# Tuning an antibody against a plant MI domain

Target sequence: RFKEDIVTIIHEYFNSDDIPELIRSLEDLGAPEYNPIFLKKLITLALDRKNHEKEMASVLLSSLHIEMFTTEDVADGFVMLLESAEDTALDILDASNELALFLARAVIDDVLAPFNLEEISS

Starting antibody Fv: VH: QVQLVQSGAEVKKPGASVKVSCKAFGYALTRYVLHWVRQAPGQGLEWVGWIYPNRGKTKYAQKFQGRVTMTRDTSISTAYMELSRLRSDDTAVYYCARFRIVGDYGSFDVWGQGTMVTVSS VL: DIQMTQSPSSVSASVGDRVTIACRASQDISDDLNWYQQRPGKAPQLLIYAADTLESGVPSRFSGSGSGTDFTLTINSLQPEDFATYYCQQSASLPRTFGGGTKLEIK

Computed backbone of the complex, before any changes:
Amino acid sequence: RFKEDIVTIIHEYFNSDDIPELIRSLEDLGAPEYNPIFLKKLITLALDRKNHEKEMASVLLSSLHIEMFTTEDVADGFVMLLESAEDTALDILDASNELALFLARAVIDDVLAPFNLEEISS
Amino acid sequence: QVQLVQSGAEVKKPGASVKVSCKAFGYALTRYVLHWVRQAPGQGLEWVGWIYPNRGKTKYAQKFQGRVTMTRDTSISTAYMELSRLRSDDTAVYYCARFRIVGDYGSFDVWGQGTMVTVSS
Amino acid sequence: DIQMTQSPSSVSASVGDRVTIACRASQDISDDLNWYQQRPGKAPQLLIYAADTLESGVPSRFSGSGSGTDFTLTINSLQPEDFATYYCQQSASLPRTFGGGTKLEIK
């Protein structure tokens, strides 16, 4: 199943640091309409990891934006992530701060424009 | 309103090619993956492939690999499917269909009206 | 590829009847199952996505159920406009595959 395969691909990436292999795996799944869901899942799983894997997630996002994802895919993924995090943020303050750091990093890396950040925050 | 409008019916001889167009109205063509699905007369639905119009990436069903080419012109909000080396069993209605994600779930929410392609000797 | 098997291939019913249509996937597809209605000479239209969620504008007499491999479309109190062919379709993987269809005919 596609949604289970995304989780497997992300875990393998955190273990291997192999961006070309992750891109190949996503291309093999062949469902780019799920790119926003991939981003949501990537960041969600990274929140449960150490700072090294969080950095790996941000680096991966930049590479995906170059190779596969549109800016709109990325923005949509963050909207989905923030909508789900509102329920989580009531229980975990650090999760909100970590998500804000991922957003800021995406703008710094030119994966999102500042305009996109305003849309996402609204 | 969101709409996909396809080109008119085509009659072709075996060995020829056909190019079907699909014009998007009411949404940006680049925002969604567009799929092509065909239906032989009196038969069910068969997936042909998809195009992601933003960069023009495609994926085709193995059955059509080497005979189908999907392209787009985003300046006129139009996608195309070309099928070459036509055979009589390619006679079908060809649909373009938009694939929408809601939550974690995808479905074909908008379909073109279909283009009949008849291949006869 | 995931094969989708619909049954029955056709059914005759009267206005006001309750009809159920079955769809079976060859592999577990969770809730990634859609239902479409196709009237003669028309394109398919989305009725139900995510196994049980009605598309906007679809009458409440339509309902979907199931998960995993076995799914059902139910039409309560058939109306004249419901006589059409119904297709299930899985979105769990590529290629996107459809059931063979169920033609609902007036008795």
């Amino acid at each position: 199943r596609f949604k289970e395969d995304i989780v497997t691909i992300i875990h393998e990436y955190f273990n291997s640091d192999d961006i070309p292999e992750l891109i190949r795996s996503l291309e093999d799944l062949g469902a780019p309409e799920y790119n926003p869901i991939f981003l949501k899942k990537l960041i969600t799983l990274a929140l449960d990891r150490k700072n090294h894997e969080k950095e790996m997630a941000s680096v991966l996002l930049s590479s995906l934006h170059i190779e596969m994802f549109t800016t709109e895919d990325v923005a949509d993924g963050f909207v989905m992530l923030l909508e789900s995090a509102e329920d989580t943020a009531l229980d975990i303050l650090d999760a909100s701060n970590e998500l804000a750091l991922f957003l800021a990093r995406a703008v710094i890396d030119d994966v999102l424009a500042p305009f996109n950040l305003e849309e996402i925050s609204s | 309103q969101v709409q996909l409008v396809q080109s008119g019916a085509e009659v072709k001889k075996p060995g020829a090619s056909v190019k079907v167009s699909c014009k998007a109205f009411g949404y940006a063509l680049t925002r969604y993956v567009l799929h092509w699905v065909r239906q032989a007369p009196g038969q069910g639905l068969e997936w042909v492939g998809w195009i992601y119009p933003n960069r023009g990436k495609t994926k085709y069903a193995q059955k059509f690999q080497g005979r189908v080419t999907m392209t787009r012109d985003t300046s006129i909000s139009t996608a195309y499917m070309e099928l070459s080396r036509l055979r009589s069993d390619d006679t079908a209605v060809y649909y373009c269909a938009r694939f929408r994600i809601v939550g974690d779930y995808g479905s074909f929410d908008v379909w073109g009206q279909g283009t009949m392609v008849t291949v006869s000797s | 590829d995931i094969q989708m098997t619909q049954s029955p291939s056709s059914v005759s019913a009267s206005v006001g009847d309750r009809v159920t249509i079955a769809c079976r996937a060859s592999q577990d597809i969770s809730d990634d199952l859609n239902w479409y209605q196709q009237r003669p000479g028309k394109a398919p239209q989305l009725l139900i996505y995510a196994a049980d969620t009605l598309e906007s504008g679809v009458p409440s007499r339509f309902s979907g159920s199931g998960s995993g491999t076995d799914f059902t479309l139910t039409i309560n109190s058939l109306q004249p406009e419901d006589f059409a062919t119904y297709y299930c379709q899985q979105s769990a993987s590529l290629p996107r595959t459809f059931g063979g269809g169920t033609k609902l005919e007036i008795k």

The target is the MI domain of MA3 domain-containing translation regulatory factor 3 from Arabidopsis thaliana. The site spans its first few residues, the stretch around G30 to Y34, and a patch from H65 to D76. Every structure and binding outcome here is a prediction from a model, not a measurement.

Antibody residues are marked heavy or light and numbered sequentially along each chain; unmarked residues belong to the target. Each trial is made from, and compared with, the best version so far: the working design.

## Trial 1

Do heavy F to K at position 99, I to L at 101 and G to F at 106, plus light D to W at 28, make a better binder?

Result: No, a far poorer one is predicted. Heavy F99 and I101 normally rest against target E33 and Y34, but this variant finds no reliable placement. Disturbing that packing may be responsible.

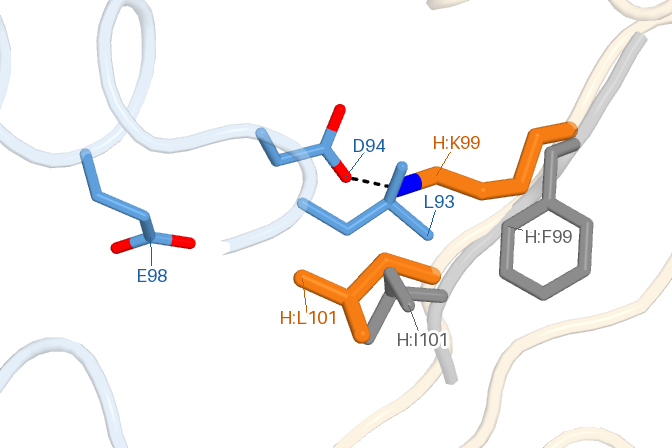
Heavy F99K and I101L near target L93, D94 and E98, with the old binder overlaid on the new pose (old side chains gray, new orange, target blue). Only one of the repeated predictions is pictured each time, with dashes for its possible hydrogen bonds; some don't hold up in repeat predictions, and the text doesn't count them.

## Trial 2

How do heavy R to K at position 55 and I to V at 101 affect affinity?

Result: Negatively, in the model. Heavy R55 hydrogen-bonds to the backbone of H65, I66, E67 and F69, whereas lysine only leans on M68. Heavy V101 still meets E33 and Y34. Elsewhere, salt bridges shift and light A92 loses its backbone bond to F2.

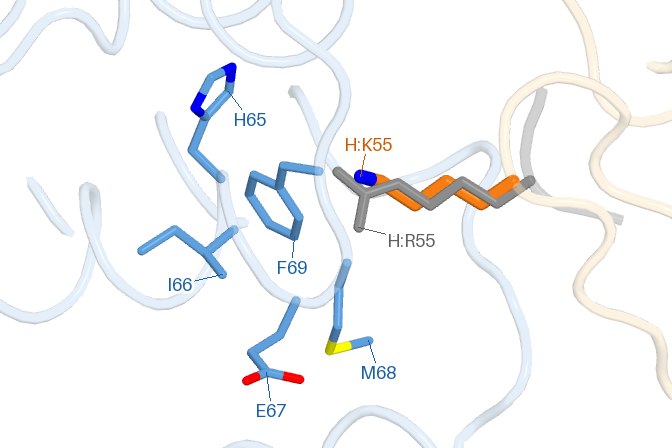
Heavy R55K beside target H65 to F69.

## Trial 3

Do heavy V to R at position 33 and light S to E at 30 damage the interface?

Result: Yes, predicted binding suffers greatly, and no convincing pose remains. Heavy V33 sits against P32 and E33, while light S30 has no steady contact. Arginine may simply be too large for the valine's space.

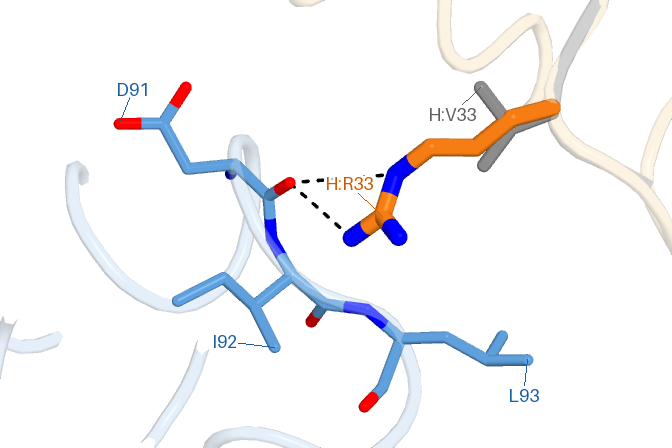
Heavy V33R near target D91, I92 and L93, with the old binder overlaid on the new pose.

## Trial 4

With heavy R to H at position 55 and light S to Q at 30, is the binder better, worse or equivalent?

Result: Worse, by prediction. Histidine replaces the arginine's backbone network with a bond to the M68 backbone. New hydrogen bonds, including light Q30 to E4, apparently fail to compensate.

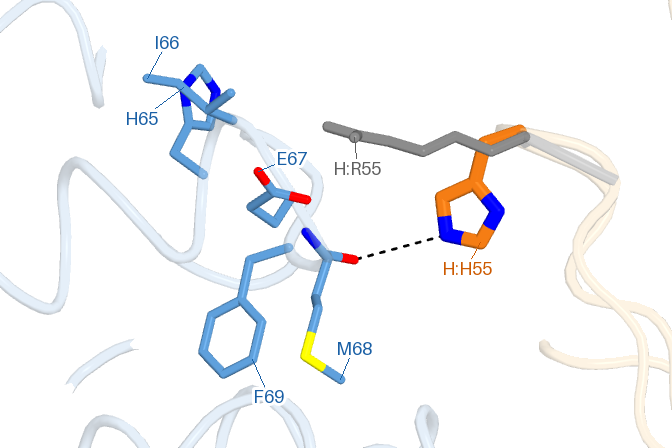
Heavy R55H beside target H65 to F69.

## Trial 5

Do heavy R to K at position 55 and R to E at 100 hold the target more firmly?

Result: No, probably less firmly, the model suggests. Lysine keeps the backbone bonds to H65 and F69 but drops those to I66 and E67, perhaps because it lacks arginine's broad hydrogen-bonding tip. Heavy position 100 makes no lasting contact either way.

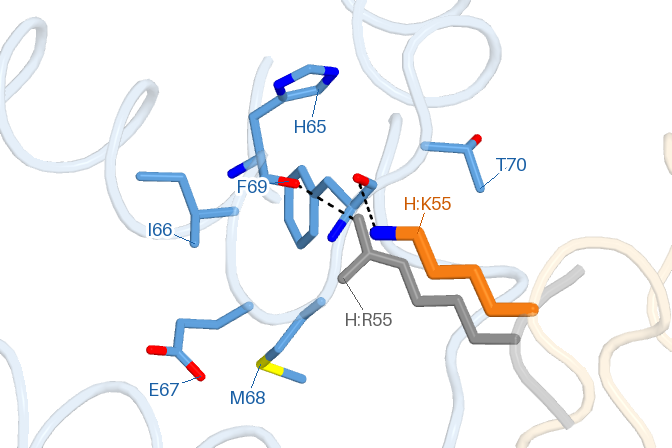
Heavy R55K beside target H65 to T70.

## Trial 6

Are heavy A to T at position 28, R to L at 55 and V to T at 102, plus light S to N at 91, harmful or helpful?

Result: Helpful, by prediction, and this becomes the working design. Heavy L55 trades the arginine's hydrogen bonds for packing against M68 and T70, whose nonpolar parts plausibly suit leucine. Light N91 hydrogen-bonds to Y34, as the serine's backbone did. Neither new threonine engages the target, and no single substitution can take the credit.

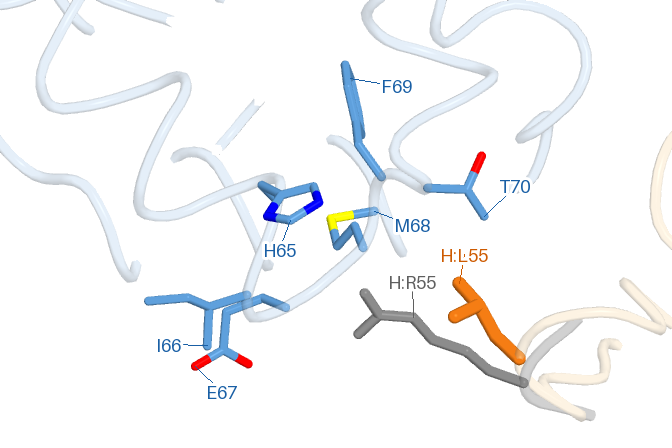
Heavy R55L beside target H65 to T70.

## Trial 7

Do heavy W to I at position 50 and L to M at 55 make a better binder?

Result: No, the prediction is far poorer, with no dependable pose. Heavy W50 covers G30 and P32 and hydrogen-bonds to the G30 backbone. Isoleucine has neither the ring nor the donor, making it a likelier culprit than the milder change beside M68 and T70.

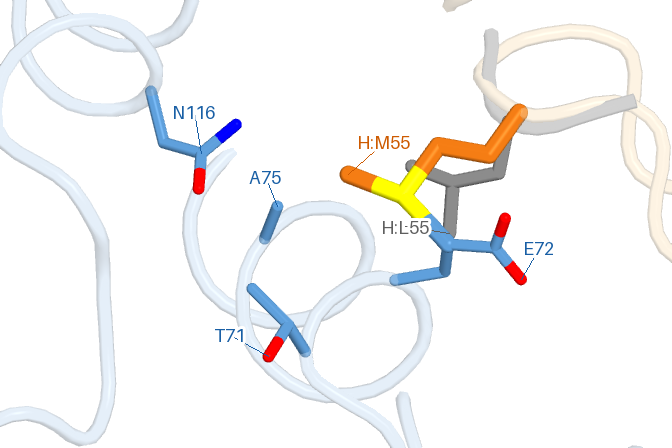
Heavy L55M near target T71, E72, A75 and N116, with the old binder overlaid on the new pose.

## Trial 8

How do heavy R to K at position 31, Y to N at 52 and G to H at 106, plus light S to R at 93, affect affinity?

Result: Very negatively, in the model, which cannot settle on a complex. The substitutions remove heavy R31, which forms a salt bridge with D76, and heavy Y52, which contacts P32, T70 and D73. Either loss could matter.

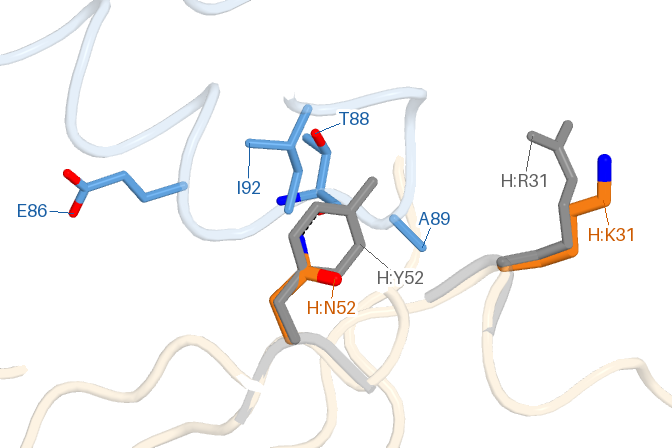
Heavy Y52N and R31K near target E86, T88, A89 and I92, with the old binder overlaid on the new pose.

## Trial 9

Do heavy Y to D at position 52, N to E at 54 and F to Y at 99, plus light A to V at 92, damage the interface?

Result: Yes, computed binding suffers badly, and the pose is uncertain. Heavy Y52 is again replaced. Aspartate would take its ring away from P32 and put a negative charge near D73, a plausible source of repulsion.

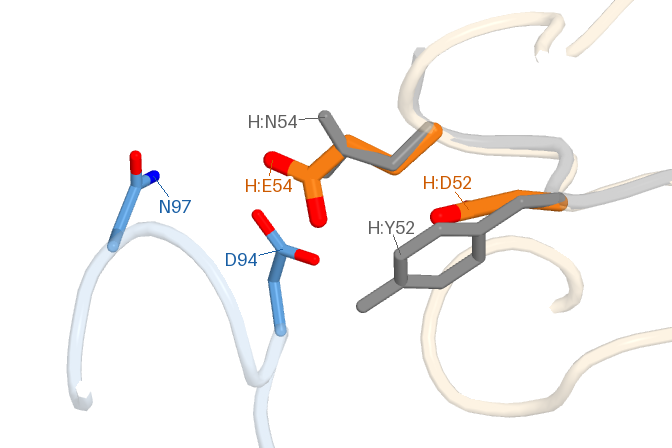
Heavy Y52D and N54E near target D94 and N97, with the old binder overlaid on the new pose.

## Trial 10

With light N to W at position 91 and A to F at 92, is the binder better, worse or equivalent?

Result: Far worse, by prediction, with no trustworthy placement. Light N91 bonds to Y34, while light A92 lies against R1 and pairs backbones with F2. Adjacent aromatic rings may overcrowd this corner.

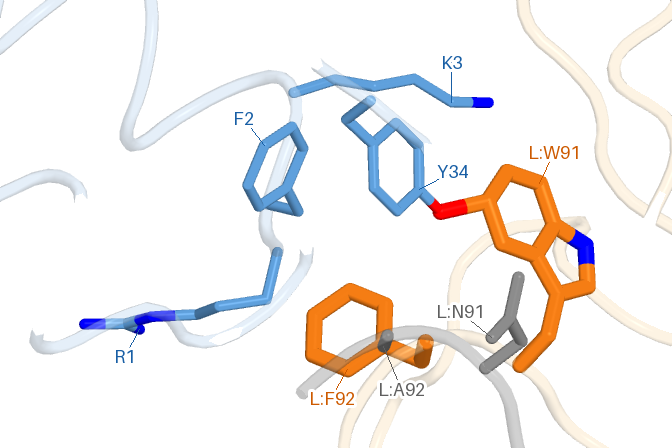
Light N91W and A92F beside target R1, F2, K3 and Y34.

## Trial 11

Do heavy G to D at position 56 and S to G at 107 hold the target more firmly?

Result: Yes, slightly more firmly in the model, and both carry forward. Neither position steadily touches the target before or after. Heavy I101 gains contact with I37, so the benefit may come indirectly through loop shape.

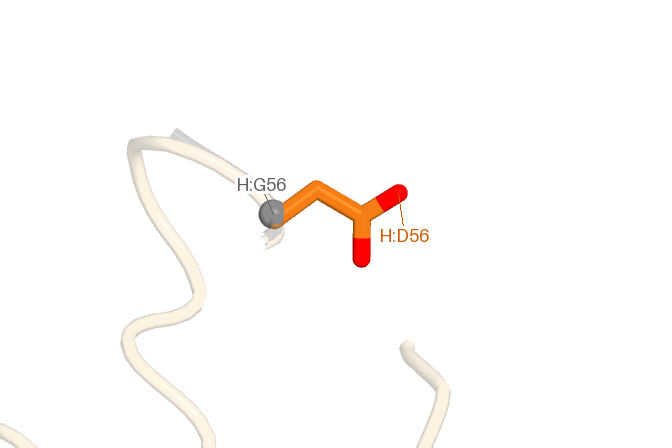
Heavy G56D, with no target residue close enough to draw.

## Trial 12

Are heavy N to E at position 54 and G to N at 103 harmful or helpful?

Result: Helpful, the model predicts, and both join the working design. Heavy E54 keeps the asparagine's contact with T70, and heavy N103 gives up the glycine's faint brush with I37 and M80. The gain may come from heavy Y52, which adds a hydrogen bond to T70 and packing against D73.

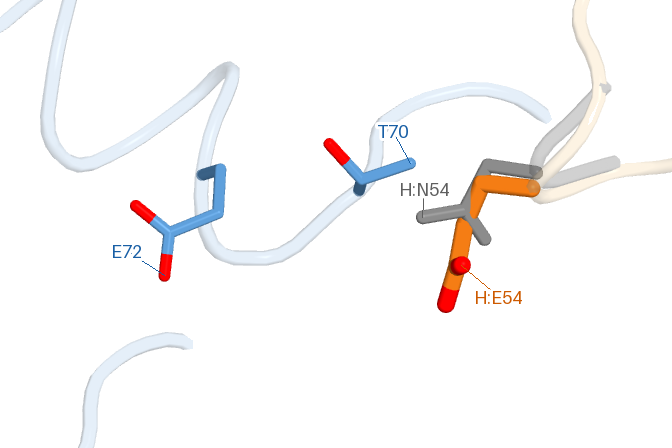
Heavy N54E beside target T70 and E72.

## Trial 13

Do heavy L to R at position 55 and light N to D at 91 make a better binder?

Result: No, predicted binding is on par, so the working design stays. Arginine exchanges packing for bonds to the H65, I66 and F69 backbone, and light D91 turns a now glancing contact with Y34 into a hydrogen bond. Losses elsewhere, including heavy R31's salt bridge to D76, may offset these.

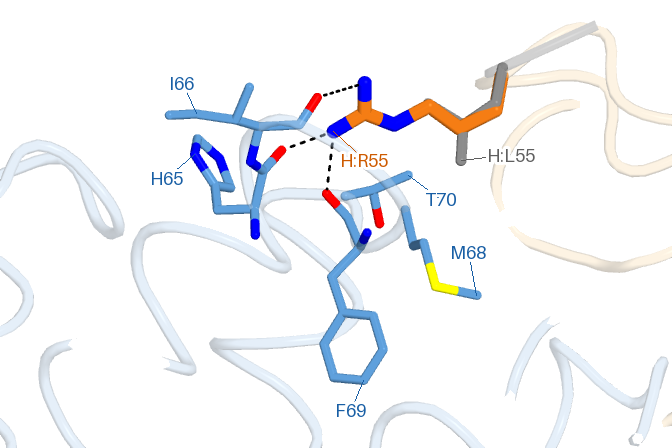
Heavy L55R beside target H65, I66, M68, F69 and T70.

## Trial 14

How do heavy W to Y at position 50, plus light D to Y at 28, A to W at 92 and R to K at 96, affect affinity?

Result: The computed effect is strongly negative, and no clear pose emerges. Several contacts are at stake together: heavy W50 with G30 and P32, light D28 and A92 with target R1, and light R96's salt bridge with E33. Their contributions cannot be separated.

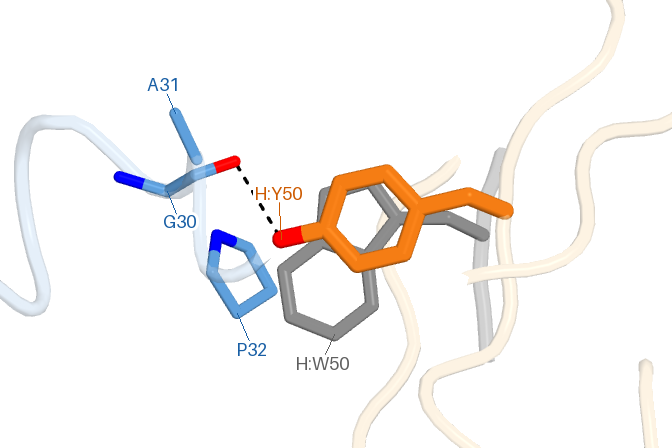
Heavy W50Y beside target G30, A31 and P32.

## Trial 15

Do heavy R to H at position 31, K to N at 59, D to W at 104 and Y to D at 105 damage the interface?

Result: Yes, binding is expected to suffer. Heavy W104 spreads over K3, I6, I37 and K41, and heavy D105 pairs with K3. But the salt bridges from heavy R31 to D76 and heavy D104 to K40 disappear, as does heavy K59's bond to the E27 backbone. Those losses seem to outweigh the additions.

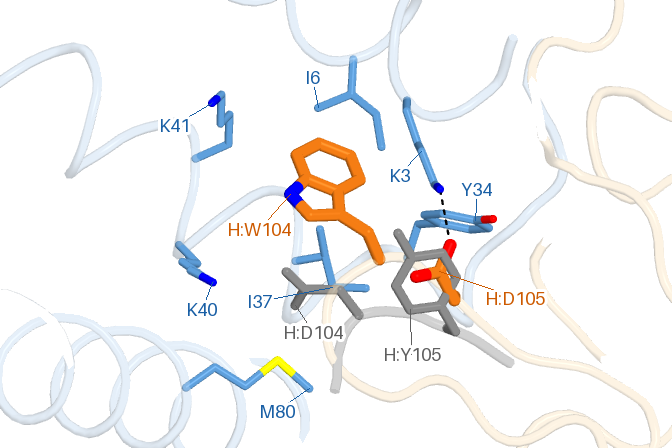
Heavy D104W and Y105D among target residues including K3, I6, I37, K40 and K41.

## Trial 16

With heavy L to R at position 55, R to I at 100 and I to V at 101, plus light A to G at 92, is the binder better, worse or equivalent?

Result: Far worse, by prediction. Heavy V101 no longer reaches I37, and light G92 loses the packing against R1. Heavy R55 regains backbone bonds, and heavy position 100 stays out of contact. Since the arginine is tolerated in trial 13, the shortened side chains are likelier suspects.

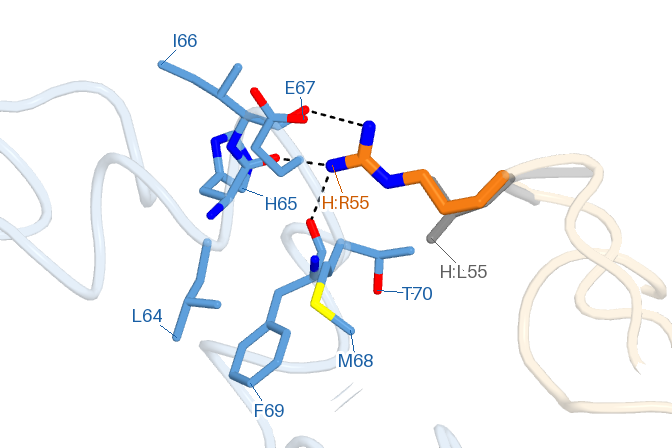
Heavy L55R beside target L64 to T70.

## Trial 17

Do heavy F to Y at position 99 and light A to V at 92 hold the target more firmly?

Result: No, about as firmly in the model, so neither is kept. Heavy Y99 adds a hydrogen bond to Y34 and light V92 a backbone bond to R1, while contacts with D76, E67 and I37 lapse elsewhere. With trial 12, this points to heavy Y to D at 52 as the likely problem in trial 9.

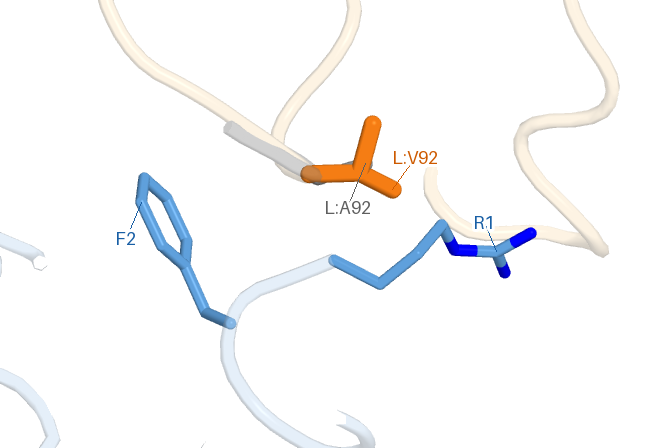
Light A92V beside target R1 and F2.

## What the target wants

The best design comes from trial 12 and is predicted to bind far better than the start. It carries heavy T28, E54, L55, D56, T102, N103 and G107, plus light N91.

Final design: VH: QVQLVQSGAEVKKPGASVKVSCKAFGYTLTRYVLHWVRQAPGQGLEWVGWIYPELDKTKYAQKFQGRVTMTRDTSISTAYMELSRLRSDDTAVYYCARFRITNDYGGFDVWGQGTMVTVSS VL: DIQMTQSPSSVSASVGDRVTIACRASQDISDDLNWYQQRPGKAPQLLIYAADTLESGVPSRFSGSGSGTDFTLTINSLQPEDFATYYCQQNASLPRTFGGGTKLEIK

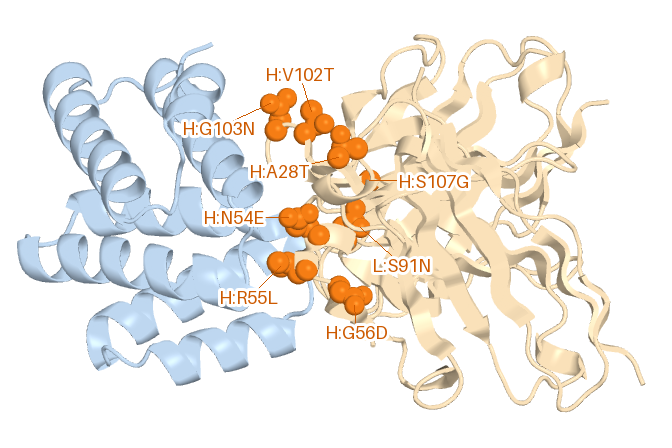
The final complex, with the target pale blue, the binder pale orange and side chains that differ from the start as orange spheres.

The predictions favor aromatic rings at heavy 50 and 52, covering G30, P32 and T70, beside a compact valine at heavy 33. Target E33 takes polar partners in heavy H35 and light R96, with an aromatic ring at heavy 99 alongside. Heavy I101 extends the nonpolar contact to Y34 and I37.

Around that center, they favor complementary charges: heavy R31 for D76, heavy D104 for K40 and light D32 for K3. Heavy 55 can use leucine for packing or arginine for backbone bonds, and light 92 accepts alanine or valine.

The models disfavor designs that replace heavy W50 or Y52, put long positive side chains at heavy 33 or 99, use lysine or histidine at heavy 55, shorten heavy I101, or crowd light 91 and 92 with large rings. Because every trial combines substitutions, these preferences remain inferences.